The binder covers a largely nonpolar stretch of β-strands, together with the loops and the edge of a helix beside it, on a Streptomyces RelE/ParE family toxin from a type II toxin-antitoxin system.

Target sequence: MTEEEPWAVRLSPQAAKTLAELPGPARETVRDVLDIAVRSPWGWPQWNAGDPEGQDVRAASVGQLSVVYVVNRLTRRLSVLGIVWLG

The starting design is a helical minibinder of 92 residues: SEQEKKDLAALKALLKEVKAAAKKGVAALKKVLKRHRRFLEKQLPSKAMKNYWALVEKGEVEKAKKGFEQFVEFKGAIVEYEEYMEDYLKNQ

Modelled complex:
Amino acid sequence: MTEEEPWAVRLSPQAAKTLAELPGPARETVRDVLDIAVRSPWGWPQWNAGDPEGQDVRAASVGQLSVVYVVNRLTRRLSVLGIVWLG
Amino acid sequence: SEQEKKDLAALKALLKEVKAAAKKGVAALKKVLKRHRRFLEKQLPSKAMKNYWALVEKGEVEKAKKGFEQFVEFKGAIVEYEEYMEDYLKNQ
Repeated sequence: MTEEEPWAVRLSPQAAKTLAELPGPARETVRDVLDIAVRSPWGWPQWNAGDPEGQDVRAASVGQLSVVYVVNRLTRRLSVLGIVWLG
Repeated sequence: SEQEKKDLAALKALLKEVKAAAKKGVAALKKVLKRHRRFLEKQLPSKAMKNYWALVEKGEVEKAKKGFEQFVEFKGAIVEYEEYMEDYLKNQ
């Protein structure tokens, strides 16, 4: 478990709207994904593996859910750009 | 970037086609989406796109339409974020 300054999570307006509309199990999955992300910001796959300058843009896809965030090193935040729910 | 803005504009234009095709039925919707498949697969992670195409193949017209609306909203949020960061770094 990280002990120093944990990474903070910020949701875009789209991500917050989607999160509020998710079924309970999907919302729990978002929580689990983000819990992993704050402990290992670059642990989830890169959004676009073909973009050598996009290392900070990450995509966690679990089942019908995708969470895309940017690792913002300047502010020590994971900026969640969007959540896509296809269920 | 200028390319991402063009991609967003293309997605917004395509959304209009998707909505019109959804009103016509599953065959029309599939045709529109399949015509643009290569472009669309560049817009989301490959796993999310696999799930989207499965939804389309099942004929889930309303879910496919709503999913596409989410794609456009999501892409818009990315462009907004990147424009904000470009302006922030330029004014440092």

All structures and binding effects here are model predictions, not experimental findings. Each round makes substitutions in the reference, the best binder so far, which is initially the starting design.

## Round 1: G67M, F74H, Y81V

Q: On helix 4, G67 grazes target L86, F74 rests on target W47, V68, L81 and G82, and Y81 meets target V70 and L81. What do G67M, F74H and Y81V do together?

A: Predicted binding is greatly reduced, and no reliable pose emerges. Polar histidine and small valine may cover the nonpolar strands poorly, but the three effects cannot be separated.

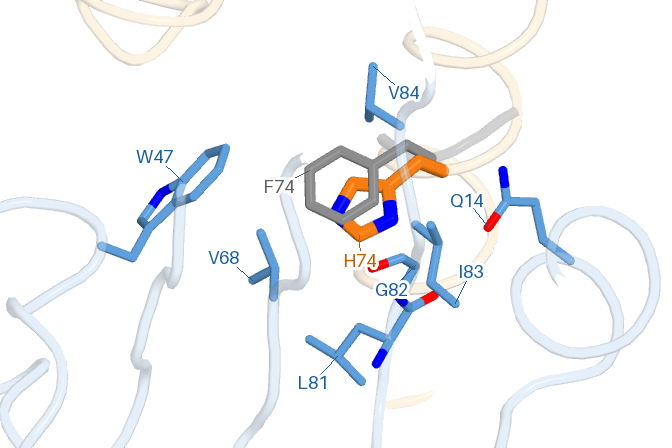
F74H, laid onto the earlier design's pose near target W47, V68 and L81, with the old side chain gray, the new one orange and target residues blue. The close-ups each come from a single predicted structure, whose polar contacts are dashed; the discussion ignores those that don't recur across predictions.

## Round 2: L89V

Q: L89, late in helix 4, has no lasting contact with the target. Does L89V matter?

A: Predicted binding is essentially unchanged. Valine finds no steady partner either, so the position probably lies outside the interface. The reference keeps leucine.

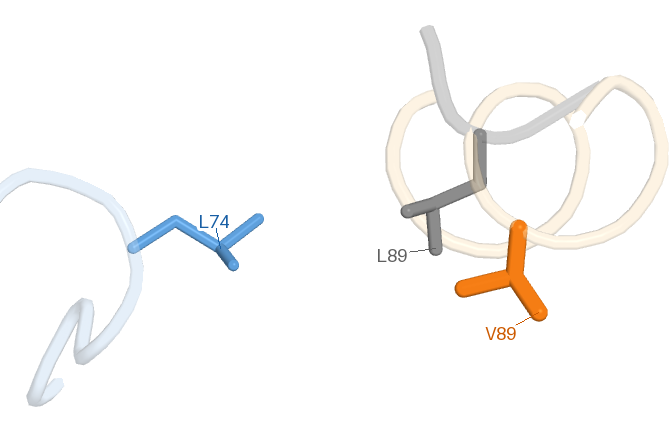
L89V, with target L74.

## Round 3: L44M, K63L, E73Q

Q: Loop residue L44 leans on target W47, while K63 and E73 of helix 4 meet target G87 and Q14, respectively. What follows from L44M, K63L and E73Q?

A: The modelled interface deteriorates. The pose is too uncertain to show which substitution is responsible, and none is kept.

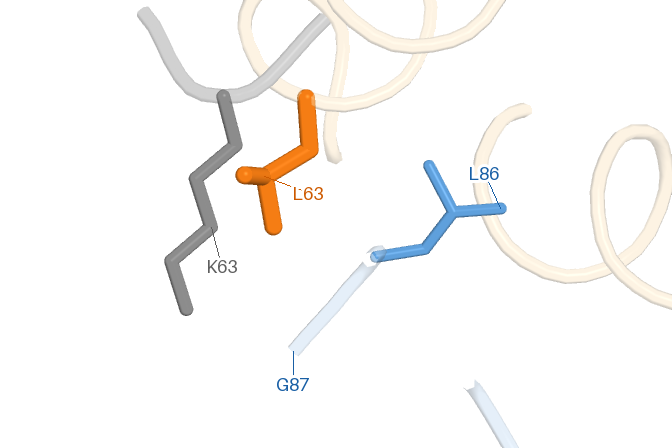
K63L beside target L86 and G87.

## Round 4: K47N, L55Y, G67T

Q: K47 on helix 3 lies against target S61, while binder L55 and G67 brush target L86. How do K47N, L55Y and G67T fare?

A: They reduce predicted binding and are dropped. Larger residues might crowd target L86, though without a dependable pose this is conjecture.

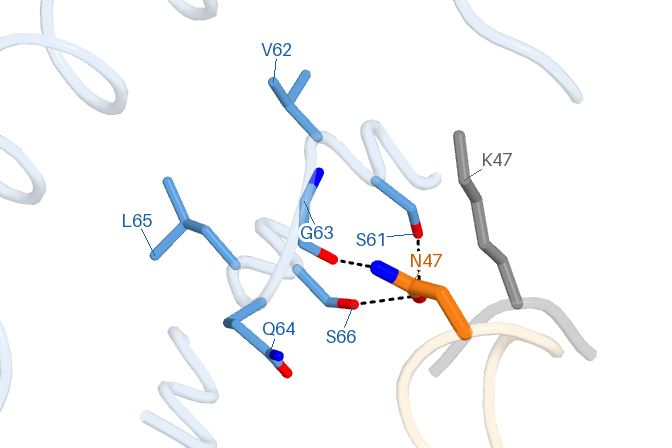
K47N near target S61 through S66.

## Round 5: K47S, F74Y, Y81M

Q: K47 touches target S61, and F74 and Y81 cover the strands around target L81. What about K47S, F74Y and Y81M?

A: Predicted binding is reduced, and the binder cannot be placed with confidence. Burying tyrosine's hydroxyl against nonpolar residues is one possible cost among the three changes.

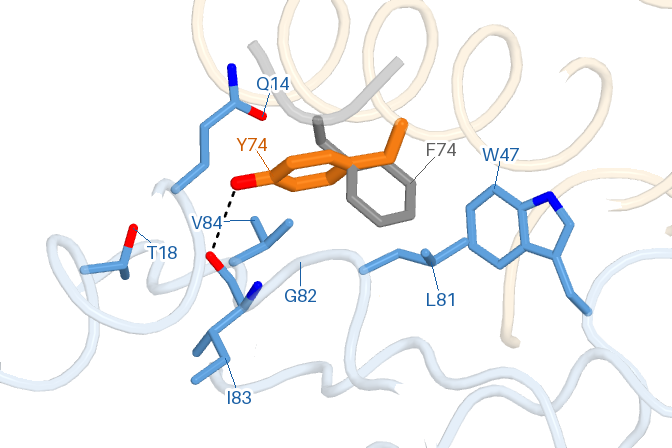
F74Y among target W47, L81, G82 and V84.

## Round 6: N51H, Y52V, L55M

Q: On helix 3, N51 hydrogen-bonds to the backbone of target G63, while Y52 presses on target L86 and L55 skims it. What comes of N51H, Y52V and L55M?

A: The modelled interface holds about level, so the reference stays. The hydrogen bond disappears, V52 loses steady contact, and H51 and M55 touch only lightly. New packing of binder Q70 and F74 against target V84 may compensate.

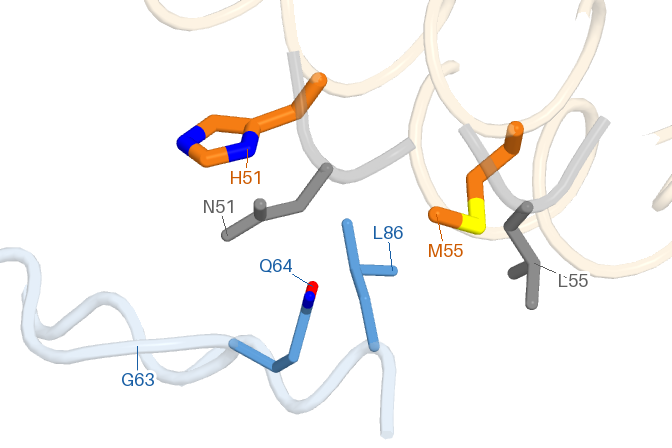
N51H and L55M, with target G63, Q64 and L86.

## Round 7: M85F

Q: M85 on helix 4 just reaches target L74. How does an aromatic ring, M85F, do here?

A: The modelled interface deteriorates, and methionine stays. The rigid ring may fit less easily than a flexible chain, but there is no trustworthy pose to confirm it.

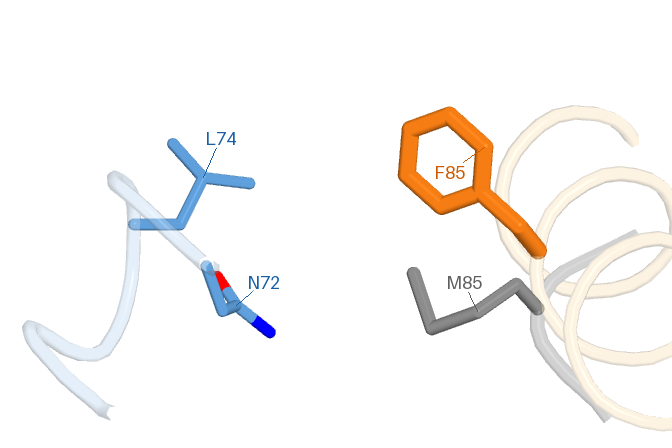
M85F near target N72 and L74.

## Round 8: F74L

Q: Binder F74 sits on target W47, V68, L81 and G82. What does F74L do alone?

A: Predicted binding is improved, and F74L enters the reference. Leucine keeps the same partners, while binder K47 gains a hydrogen bond to the backbone of target S61 and binder Q70 meets target V84. A smaller, still nonpolar side chain plausibly lets its neighbours settle closer.

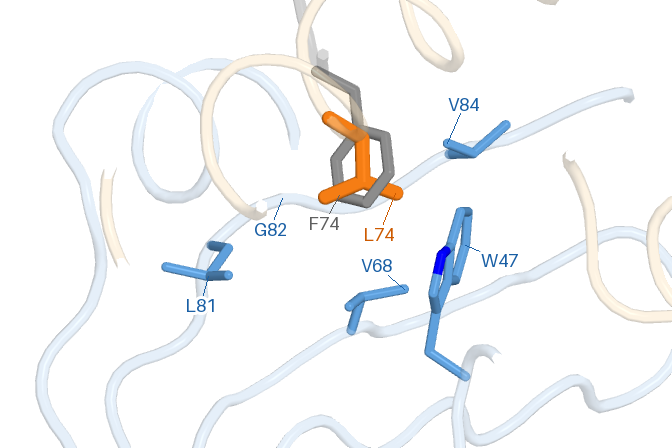
F74L, with target W47, V68, L81 and G82.

## Round 9: P45W

Q: P45, in the binder loop, contacts target W47. What happens with the much larger P45W?

A: The modelled interface improves, and the substitution is carried forward. Tryptophan spans target W47, A59, S66 and V68 and hydrogen-bonds to target S61. This wider coverage seems to outweigh losing binder K47's hydrogen bond and the contacts of binder L44 and L74 with target W47.

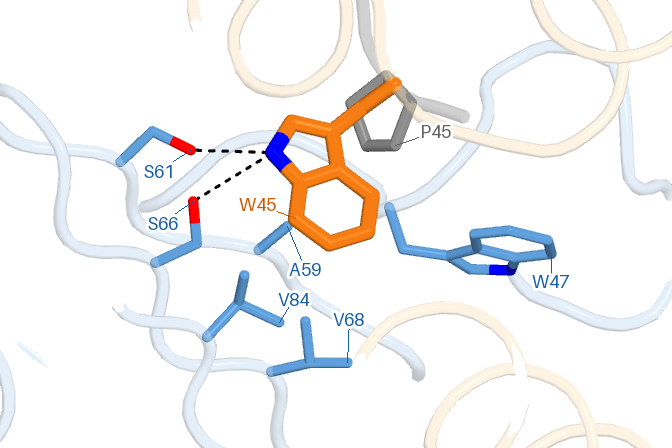
P45W, with target W47, A59, S61, S66 and V68.

## Round 10: E4K

Q: E4 on helix 1 lies near the like charges of target D51 and E53. Does reversing it with E4K make a difference?

A: Predicted binding stays about the same, and E4 remains. Lysine does form salt bridges with both acids, but such pairs may gain little when water competes for them.

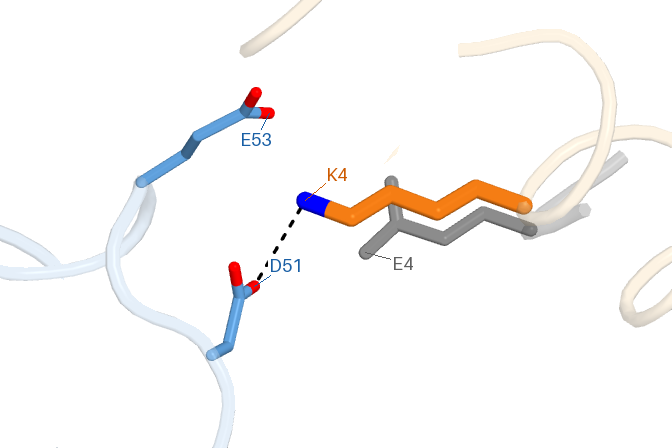
E4K near target D51 and E53.

## Round 11: A48M, E82K, E86K

Q: A48 on helix 3 scarcely reaches target S66 and L86. On helix 4, E82 sits near acidic target D51 and E53, and E86 has no steady partner. What do A48M, E82K and E86K bring?

A: Predicted binding is improved, and all three join the reference. M48 lies against target V84 and L86, K82 forms a salt bridge with target D51, and K86 grazes target E53. Binder K66 also pairs with target E21, while W45 loses its hydrogen bond. Added packing and relieved repulsion may both contribute.

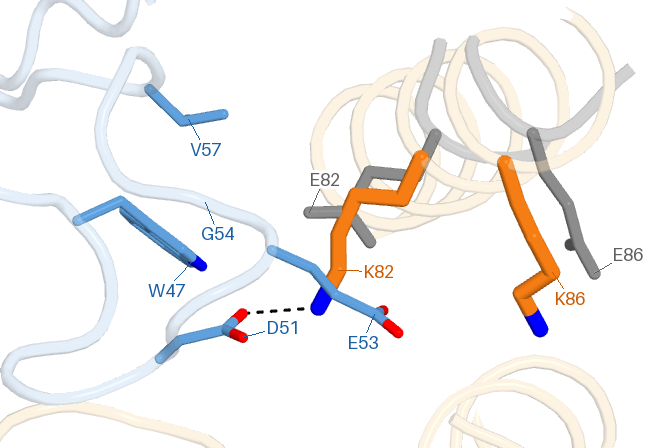
E82K and E86K, with target D51 and E53.

## Round 12: E73Y

Q: E73 on helix 4 rests against target Q14. What is the effect of E73Y?

A: The modelled interface is about as good as before. Tyrosine meets the same glutamine, apparently adding nothing, and is not kept.

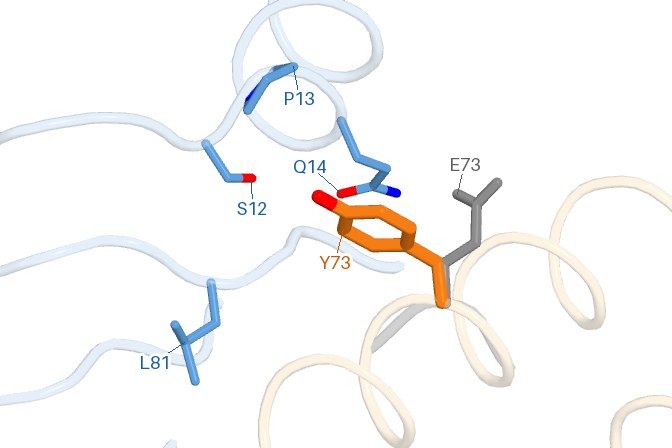
E73Y near target S12, P13 and Q14.

## Round 13: L44F, W45L, Y52F

Q: In the loop, L44 now lacks steady contact and W45 covers target W47, A59 and S61. Y52 meets target L86. Where do L44F, W45L and Y52F lead?

A: The modelled interface improves, giving a new reference. F44 and L45 both contact target W47, F52 stays on target L86, and binder F71 shifts from target W47 to V84 and L86. Sharing the target's tryptophan between two nonpolar loop residues may help, though no substitution is tested alone.

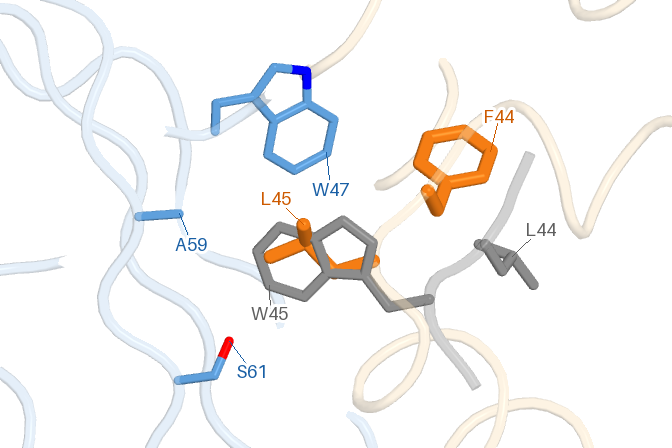
W45L and L44F, with target W47, A59 and S61.

## Round 14: E73D

Q: E73 now only brushes target Q14. Does shortening it with E73D count?

A: Predicted binding is practically unchanged, and glutamate stays. Aspartate makes no steady contact, suggesting that the light touch is worth little.

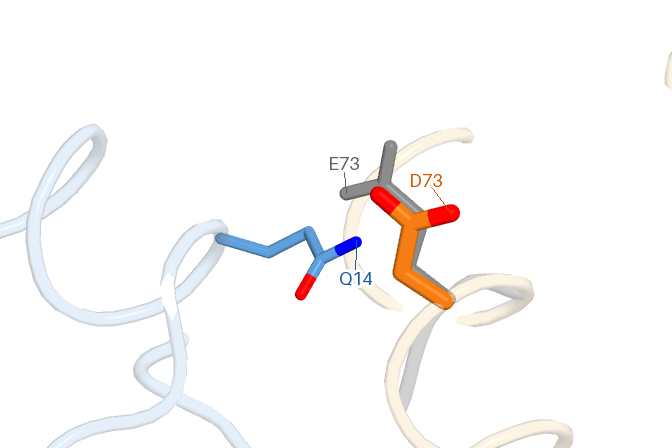
E73D, with target Q14.

## Round 15: M48Y

Q: M48 on helix 3 nestles against target W47, S66 and V84. How does M48Y compare?

A: Predicted binding is reduced, so methionine remains. Tyrosine keeps target W47 and S66 but trades V84 for A59. A flexible nonpolar chain probably suits this space better than a rigid ring with a hydroxyl.

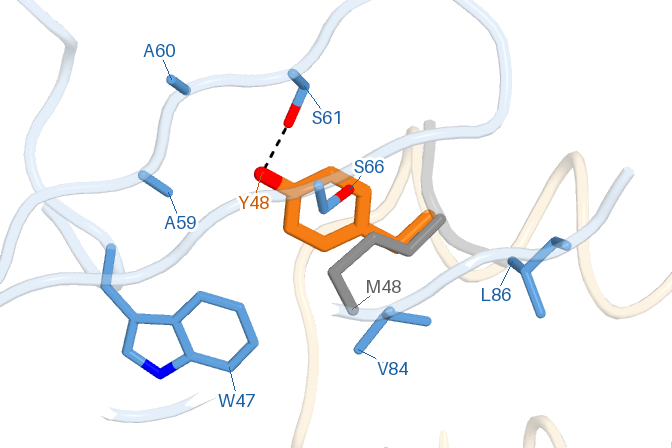
M48Y among target W47, A59, S66 and V84.

## Round 16: Q43W, L45D, E73L

Q: Q43 on helix 2 skims target W47, L45 rests on it, and E73 grazes target Q14. What results from Q43W, L45D and E73L?

A: The modelled interface deteriorates sharply, and the set is dropped. W43 touches only lightly, L73 meets target Q14, and D45 leaves target W47 to hydrogen-bond with target S61. Binder M48 and F52 lose target V84 and L86, respectively. A charge on this nonpolar patch is the likeliest cause, though it is not isolated.

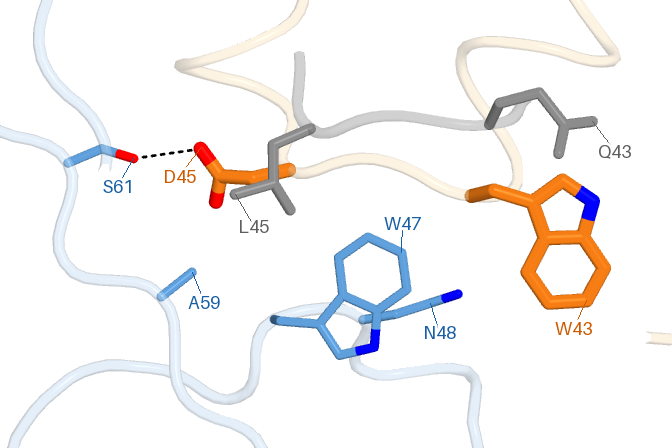
L45D and Q43W, with target W47, N48 and S61.

## Round 17: E73K

Q: With E73 still lightly touching target Q14, what does the opposite charge, E73K, do?

A: Predicted binding is about the same, and the reference stands. Lysine lies against target Q14, while binder K66 loses its salt bridge to target E21, possibly an even trade.

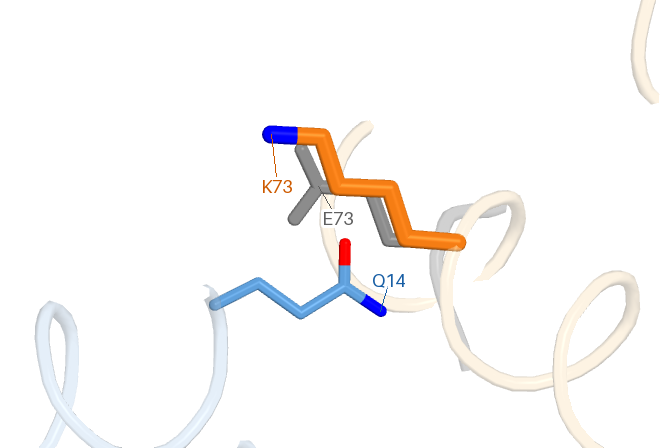
E73K beside target Q14.

## What the predictions favor

The best design carries L44F, P45L, A48M, Y52F, F74L, E82K and E86K. Its interface is confidently modelled, and predicted binding is greatly improved over the start.

Its sequence is: SEQEKKDLAALKALLKEVKAAAKKGVAALKKVLKRHRRFLEKQFLSKMMKNFWALVEKGEVEKAKKGFEQFVELKGAIVEYKEYMKDYLKNQ

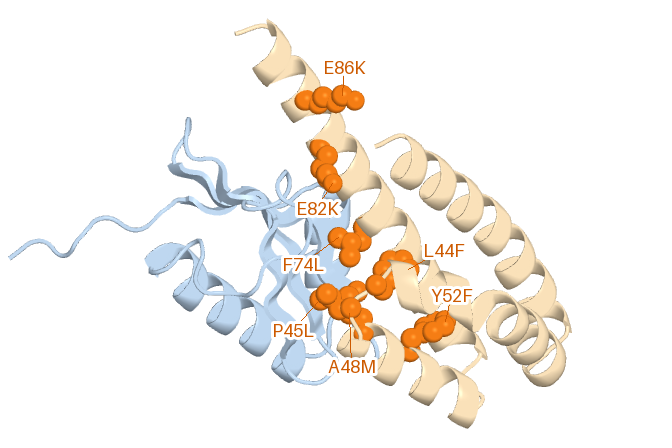
The final complex, with the target pale blue, the binder pale orange and side chains that differ from the start as orange spheres.

The predictions favor nonpolar cover for target W47 and the neighbouring strands, supplied by binder F44, L45, M48, L74 and I78. Single substitutions support leucine over phenylalanine at 74 and methionine over tyrosine at 48. Binder F52 and F71 extend that cover to target L86, and Y81 extends it to target V57 and V70.

Around this core, polar binder residues K47, N51, K63 and Q70 hydrogen-bond to the target backbone, and lysines at 66 and 82 pair with target E21 and D51. Binder positions 4, 73 and 89 are indifferent to the single substitutions tried. The predictions disfavor tyrosine at 48 and phenylalanine at 85 and, less certainly because they come in combinations, an acid at 45 or a polar ring at 74.